Engineer: The target is a DUF3562 domain-containing protein from Paraherbaspirillum soli, possibly a single domain of it: MLNKALYTDSQDHLRHLHYIKLLAEELKRPVQEITPVYEEILMLLKEQAQIHDYLAIFVSRRVRLTFHKISQARSAGQDWRQLI

The starting antibody Fv, numbered sequentially along each chain, is: VH: EVQLVESGGGLVQPGGSLRLSCAASGYTIDYGFIHWVRQAPGKGLEWVGMIQAWNGGTRFNPNFKDRFTISADTSKNTAYLQMNSLRAEDTAVYYCATVGDSDPVFDYWGQGTLVTVSS VL: DIQMTQSPSSLSASVGDRVTITCKSSQSLYESFLEEDLLAWYQQKPGKAPKLLIYWASSLQSGVPSRFSGSGSGTDFTLTISSLQPEDFATYYCQQGYSFPFTFGQGTKVEIK

Folding the sequences together gives this model.
């Protein structure tokens, strides 16, 4: 059972999973690494976005920026939650 | 290569109906967005509405909501604009456009199909 | 609805000129959680569909010549062509993507002398 508070229904979850898979391919990282970052950003943006229809696109942009920052911060054990 | 092809335009009398098609290739509409934008002769661009094909969710410019509907058939990778109660002021070239996976802007457009509403 | 006003409505310029087109929105297009202004610029040539040039106020679309640039924030935006070329004869539109319904400026026709 997926987190209903995060996803509105199973179709919504499958749509977001599509974006997670695209990000994993683009960033050359496993889905397991992308998913927690994606879901945390989604949780934040659900309440802030003006156009919720574009939420997955907005979340994807922030995921890319976050992983870029992780790469620039080297590997110093920095918590990605502070970079989102 | 992403291509969008509109079809179904033509001459129609006031009060009539017409259905436009937007067939996509190189782009799978299932998890994306198809928008309709129109342009009256010699005029600017006007957003008509959009559909999210995976759930059938739509948004409309309020000027069109009661007369126009948007639908999609994912098995044909095609979106439709149903126009009812047509008026002379609905005469325009009708474009469909996609929003890309990366940014919420109209990055691909079809060639447009002309709708002429005239007696 | 967010009204988008472009200036000028038309202009004539020579090849090599710097051309500036402005777009003003009736309210801010800034989305704070994205740190971006949701404003796009399109080029349209006669008989053709619009072509995306600039997204999020200042980001250049892939394949668009670097002589095109976008600037501005909030309610005031500018499209600049640094050195006008003969193929830049077209009408240019700004478009806000901040809230539904999406709206466009009325267009600016650029003619080459």

Analyst: Every structure and binding outcome here is computed, not measured.

Engineer: What do H:R59N and H:V99Y do? I use H: and L: for the antibody chains and leave target residues unprefixed.

Analyst: H:Arg59 forms a salt bridge with Asp53, and H:Val99 rests against Tyr54. Predicted affinity decreases sharply, and the mutant cannot be placed reliably. Asparagine lacks the charge for that bridge, and tyrosine may be too bulky beside Tyr54.

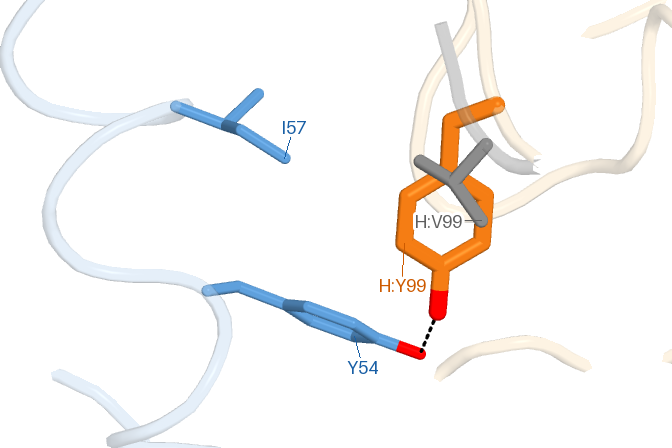
H:V99Y near Tyr54 and Ile57, with the old side chain gray, the new one orange and target residues blue. In every panel, a dashed line is a polar contact in that particular model; the description keeps to bonds found in a majority of the models.

Engineer: What about H:Y31L, H:D101L, H:D103E and L:S99N?

Analyst: H:Tyr31 lies against Arg15 and His18, its backbone hydrogen-bonded to Tyr19; the other three only graze the target. The set is predicted to be neutral. H:Leu31 keeps the backbone bond but loses Arg15, while H:Leu101 meets Tyr19, H:Glu103 pairs with Arg61 and L:Asn99 reaches Gln50. Gains and losses may cancel, so the parent sequence stays.

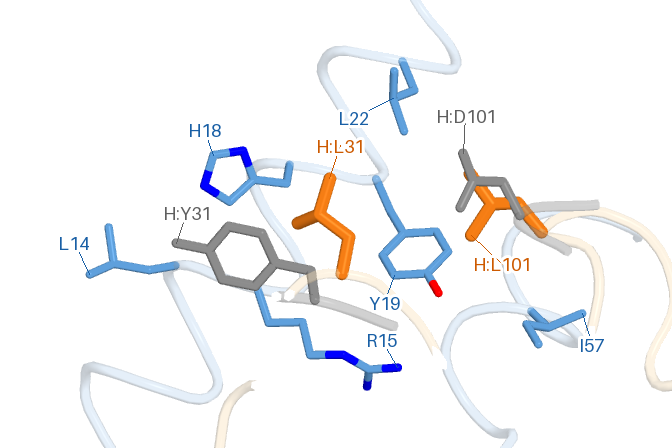
H:Y31L and H:D101L with Arg15, His18, Tyr19 and Leu22.

Engineer: And H:F33D with L:E36N?

Analyst: H:Phe33 covers Asp53, Tyr54 and Ile57, and L:Glu36 forms a salt bridge with Arg61. This mutant underperforms in silico. H:Asp33 hardly reaches Tyr54, and L:Asn36 offers Arg61 only a hydrogen bond. Losing a ring and a charge pair, while placing an acid near Asp53, probably accounts for it.

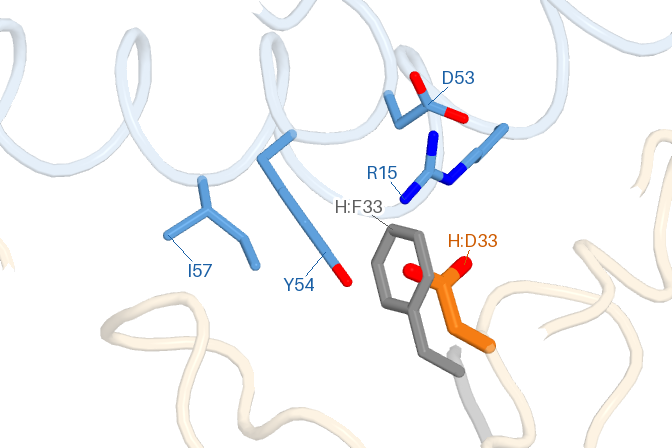
H:F33D with Arg15, Asp53, Tyr54 and Ile57.

Engineer: Suppose we combine H:Y31L, H:G100Y, H:D101R and H:S102P.

Analyst: H:Tyr31 sits on Arg15 and His18, while the three CDR-H3 residues skim Ile57 and its surroundings. We expect a weaker binder. No dependable pose emerges, so contacts cannot explain it, though removing glycine and adding proline could distort the loop.

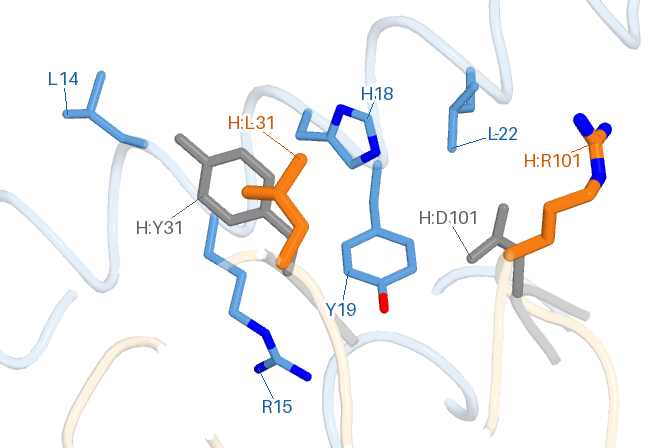
H:Y31L and H:D101R with Arg15, His18, Tyr19 and Leu22.

Engineer: How do H:M50R, H:V99A and L:F100L fare?

Analyst: The original residues touch Asp53, Tyr54 and Ile51, respectively. The mutant is far inferior by the score, and its placement is uncertain. Arginine might seem suited to Asp53, but all three mutations reduce nonpolar surface facing one target loop, which may matter more.

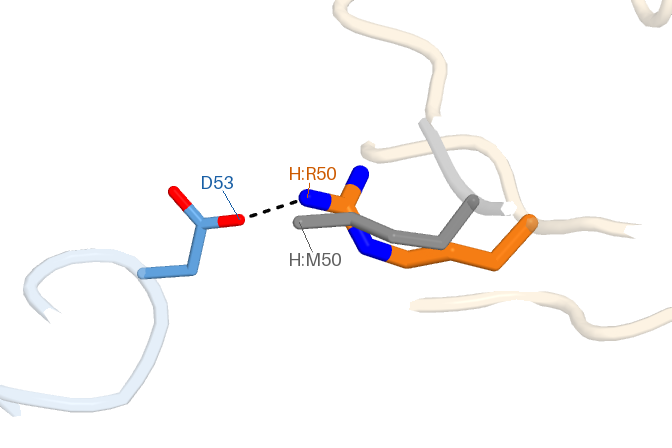
H:M50R beside Asp53.

Engineer: What happens with L:W56E and L:Y98W?

Analyst: L:Trp56 leans on Arg61, and L:Tyr98 on Gln50. Predicted affinity increases, and both mutations enter the parent sequence. L:Glu56 keeps the Arg61 contact and adds a salt bridge, while L:Trp98 stays against Gln50. The backbone bond from L:Phe33 to Arg62 disappears. The added charge pair is a plausible cause, but neither mutation appears alone.

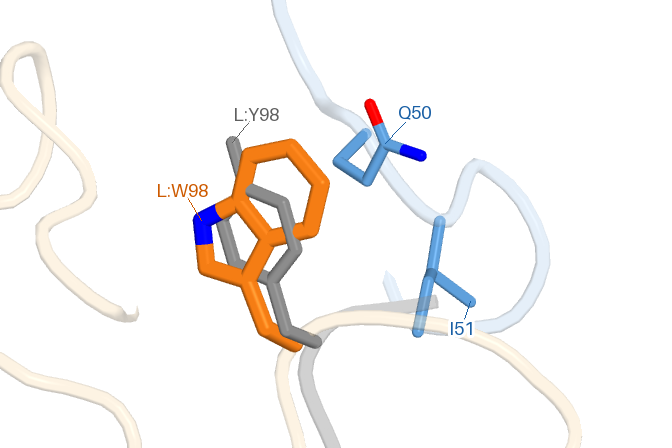
L:Y98W with Gln50 and Ile51.

Engineer: From there, what about L:F33L and L:F100N?

Analyst: These phenylalanines contact Leu45 and Ile51, respectively. The pair is predicted to be deleterious. L:Leu33 still fits against Leu45 and also meets Ala49 and Phe58, but L:Asn100 leaves Ile51, and H:Gln52 loses its hydrogen bond to Asp53. A small polar residue is probably a poor cover for isoleucine.

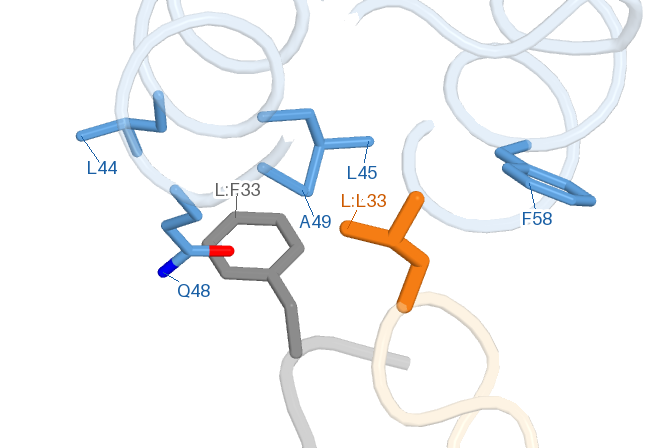
L:F33L with Leu45, Gln48, Ala49 and Phe58.

Engineer: Take H:G32R, L:L38A and L:G97K.

Analyst: The old residues only brush Tyr19, Phe58 and Ile51, respectively. This mutant outperforms in silico and becomes the parent sequence. The new side chains make little contact themselves. Elsewhere, H:Ser102 gains a backbone bond to Arg61 and L:Phe33 regains its bond to Arg62, although H:Gln52 loses its bond to Asp53. The benefit may be indirect, through how the loops settle.

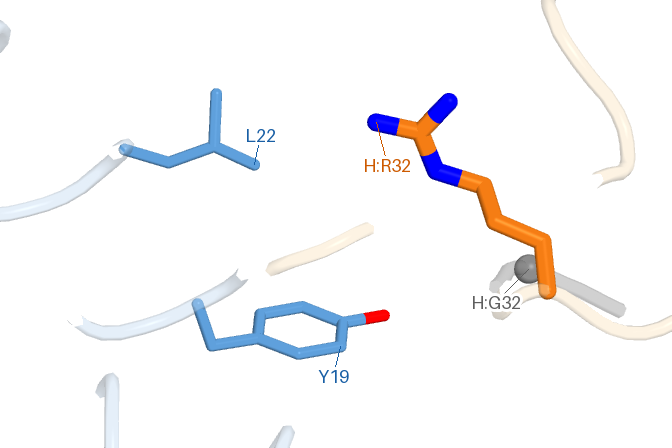
H:G32R with Tyr19 and Leu22.

Engineer: What comes of H:F33Y, H:Q52K and L:E31F?

Analyst: H:Phe33 now touches Arg15, Asp53 and Tyr54, H:Gln52 adjoins Asp53, and L:Glu31 lies loosely near Gln48. Predicted affinity decreases. Yet H:Tyr33 hydrogen-bonds to Arg15 and the Asp53 backbone, H:Lys52 forms a salt bridge with Asp53, and L:Phe31 meets Leu45, Gln48 and Ala49. H:Ser102 loses a hydrogen bond to Arg64, but the contacts do not readily explain the result.

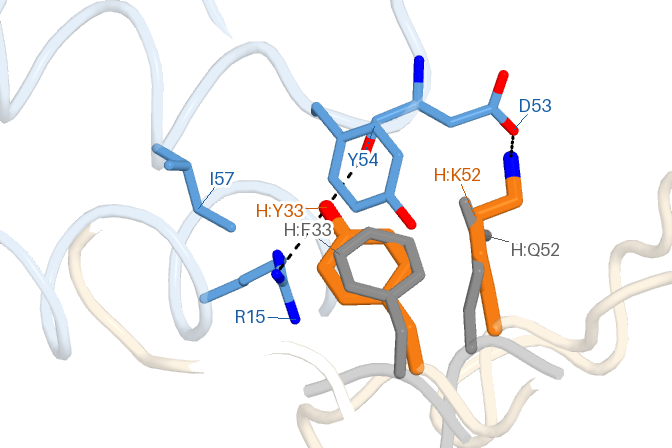
H:F33Y and H:Q52K with Arg15, Asp53, Tyr54 and Ile57.

Engineer: And H:Y31L, H:R32H, H:F33R and L:S99G together?

Analyst: H:Tyr31 and H:Phe33 both contact Arg15, with the latter also covering Asp53 and Tyr54; the other two are peripheral. A much weaker binder is expected, with no trustworthy pose. Leucine at H:31 appears in the earlier neutral mutant, so I suspect H:Arg33, which removes a ring and brings positive charge near Arg15.

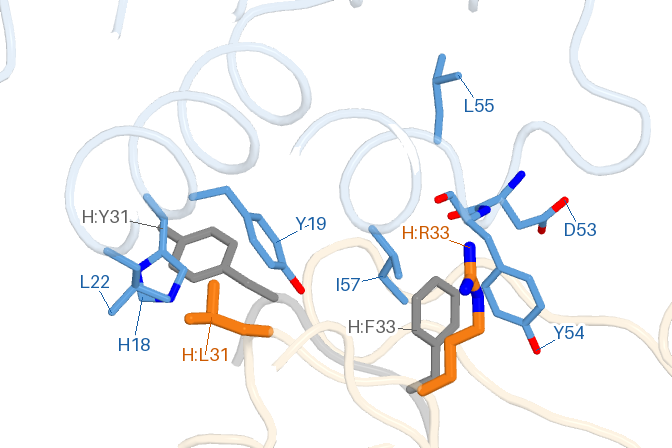
H:F33R and H:Y31L laid onto the parent's pose, with His18, Tyr19, Asp53 and Tyr54.

Engineer: How about H:Y31W with H:N55H?

Analyst: H:Tyr31 rests on Arg15 and His18, and H:Asn55 just reaches Gln11. The mutant is inferior by the score. H:Trp31 preserves the tyrosine's contacts and H:His55 settles against Gln11, while H:Gln52 shifts from Asp53 to Arg15. That shift could be costly, but the cause is unclear.

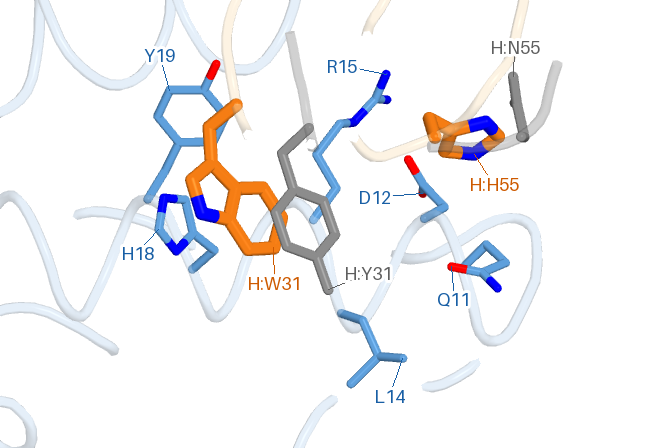
H:Y31W and H:N55H with Gln11, Arg15, His18 and Tyr19.

Engineer: What do L:E36K and L:F102Y give?

Analyst: L:Glu36 pairs with Arg61, and L:Phe102 nestles against Ile51 and Tyr54. These mutations are predicted to be strongly deleterious, and the binding mode is unresolved. Lysine would probably repel Arg61, and the added hydroxyl may not fit a snug nonpolar site.

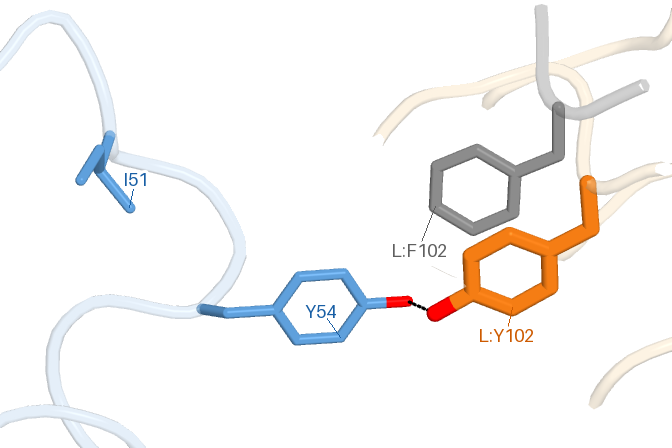
L:F102Y with Ile51 and Tyr54.

Engineer: Consider H:R59N, H:G100R, H:D101T and L:F102I.

Analyst: H:Arg59 holds Asp53, L:Phe102 contacts Ile51 and Tyr54, and the CDR-H3 pair skims Ile57. The mutant underperforms badly in silico. H:Thr101 grazes Glu26, the other new residues have no lasting target contact, and H:Val99 leaves Tyr54. The likely problem is a loosened hold on the loop from Ile51 to Tyr54.

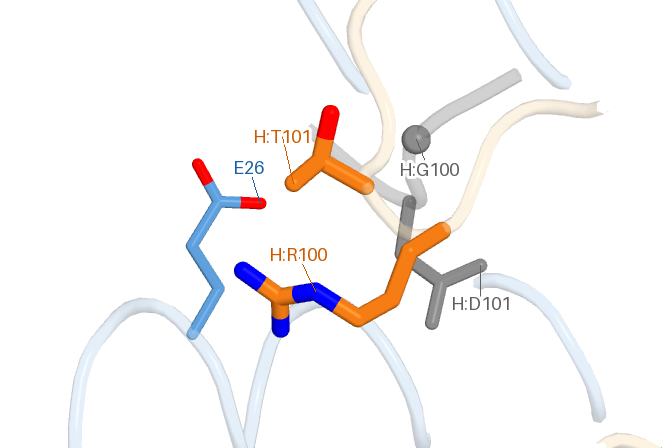
H:D101T and H:G100R near Glu26, with the old binder laid onto the new pose.

Engineer: What about H:F33L and H:P104W?

Analyst: H:Phe33 spans Arg15, Asp53 and Tyr54, while H:Pro104 sits against Tyr54 and Phe58. Predicted affinity decreases. H:Leu33 no longer reaches Arg15, and H:Trp104 has the same partners as proline. H:Ser102 loses its bonds to Arg61 and Arg64, suggesting that CDR-H3 shifts without proline's constraint.

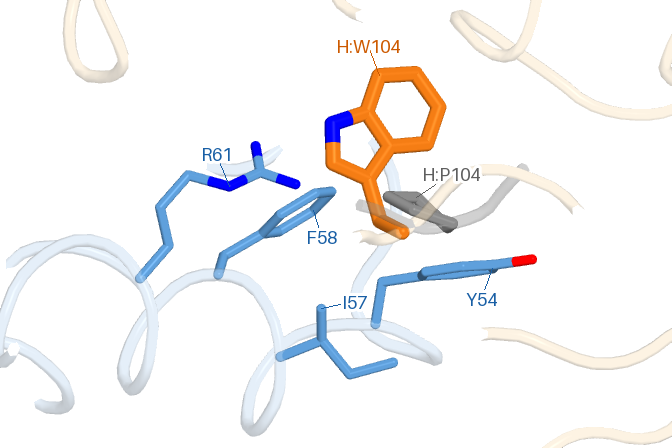
H:P104W with Tyr54, Ile57, Phe58 and Arg61.

Engineer: And H:S102R with H:P104L?

Analyst: H:Ser102 hydrogen-bonds to Arg64 and, through its backbone, to Arg61; H:Pro104 touches Tyr54 and Phe58. This is expected to be a far weaker binder. H:Arg102 finds a salt bridge with Glu26 but presses against the like-charged Arg64. H:Leu104 keeps both aromatic partners and adds Ile57. Repulsion and a less constrained loop may both contribute.

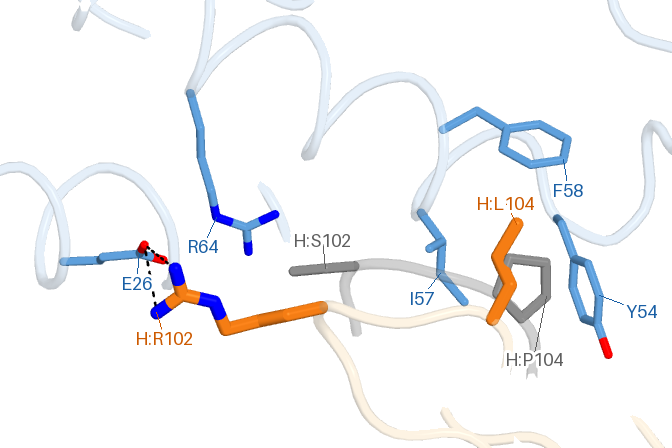
H:S102R and H:P104L with Glu26, Tyr54, Phe58 and Arg64.

Engineer: How do H:D101Y, H:D103S and L:L34F compare?

Analyst: H:Asp101 lightly touches Tyr19, Ile57 and Arg64, H:Asp103 now pairs with Arg61, and L:Leu34 contacts Phe58. The combination is inferior by the score. H:Tyr101 hydrogen-bonds to His18 and lies against Tyr19 and Leu22, and L:Phe34 adds Leu45. However, the H:103 salt bridge goes, as do the H:Ser102 bonds to Arg61 and Arg64. Together those losses may outweigh the new packing.

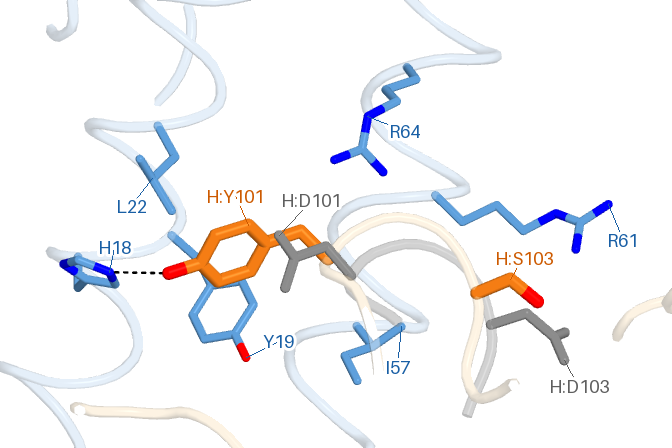
H:D101Y and H:D103S with His18, Tyr19, Leu22 and Arg61.

Engineer: What follows from H:R32K and H:D101G?

Analyst: Both old residues sit at the margin, near Tyr19. The pair is predicted to be deleterious. H:Lys32 makes no stable contact, H:Gly101 only skims Tyr19 and Ile57, and H:Ser102 releases Arg64. Glycine may leave CDR-H3 too mobile while offering nothing to pack with.

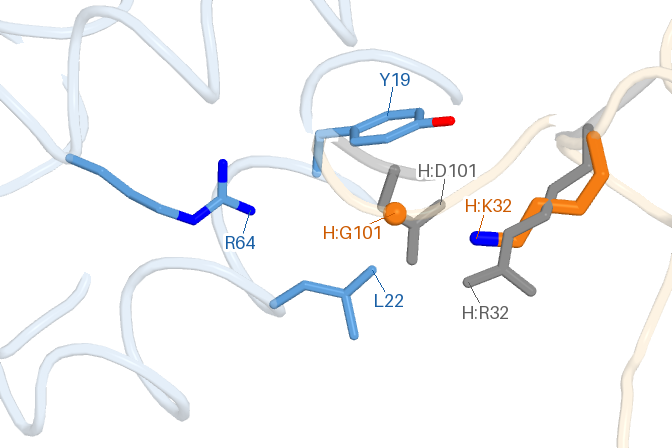
H:D101G and H:R32K with Tyr19, Leu22 and Arg64.

Engineer: And H:R32G, H:D101Y, H:D103K and L:K97G?

Analyst: H:Asp103 pairs with Arg61, while the others make only glancing contacts. Predicted affinity increases, making this the parent sequence. H:32 and L:97 return to glycine, H:Tyr101 lies across His18, Tyr19 and Leu22, and H:Gln52 recovers its hydrogen bond to Asp53. H:Lys103 merely brushes Ile57, so the salt bridge at that position appears dispensable. The tyrosine's packing plausibly helps, but it also occurs in a mutant that underperforms in silico, so context matters.

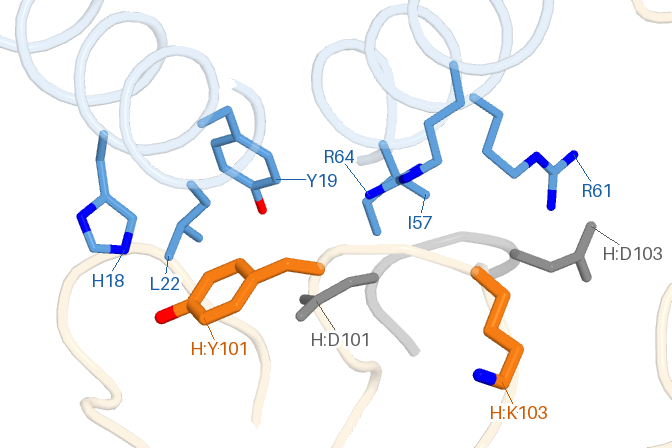
H:D101Y and H:D103K with His18, Tyr19, Leu22 and Arg61.

Engineer: Which design comes out best overall?

Analyst: That last mutant, which carries H:D101Y, H:D103K, L:L38A, L:W56E and L:Y98W relative to the start. It is expected to be a much stronger binder than the starting Fv, though its modelled interface is only moderately certain. Its sequence is: VH: EVQLVESGGGLVQPGGSLRLSCAASGYTIDYGFIHWVRQAPGKGLEWVGMIQAWNGGTRFNPNFKDRFTISADTSKNTAYLQMNSLRAEDTAVYYCATVGYSKPVFDYWGQGTLVTVSS VL: DIQMTQSPSSLSASVGDRVTITCKSSQSLYESFLEEDALAWYQQKPGKAPKLLIYEASSLQSGVPSRFSGSGSGTDFTLTISSLQPEDFATYYCQQGWSFPFTFGQGTKVEIK

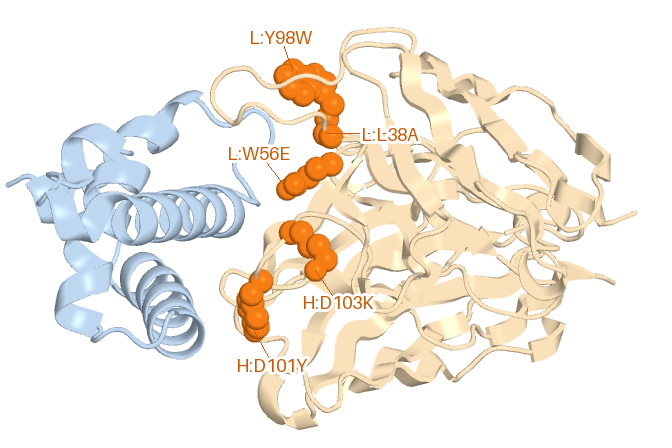
The final complex, with the target pale blue, the binder pale orange and side chains that differ from the start as orange spheres.

Engineer: What does this target want from a binder?

Analyst: The predictions favor a close, largely nonpolar fit around Ile51, Tyr54 and Phe58, supplied by H:Phe33, H:Val99, H:Pro104, L:Leu34, L:Phe100 and L:Phe102, with H:His35 hydrogen-bonding to Tyr54. They also favor complementary polar partners: H:Arg59 and H:Gln52 for Asp53, and the acids L:Glu36 and L:Glu56 for Arg61. Aromatics suit the surrounding surface, with H:Tyr31, H:Trp54 and H:Tyr101 along the helix from Gln11 to Leu22, L:Phe33 at Leu45 and L:Trp98 at Gln50.

They disfavor charge at H:33, positive residues at L:36 or H:102 facing the target's arginines, and replacing H:Arg59, H:Val99, H:Pro104 or the CDR-L3 phenylalanines. These preferences are inferred from grouped mutations, and extra contacts alone do not reliably raise predicted affinity.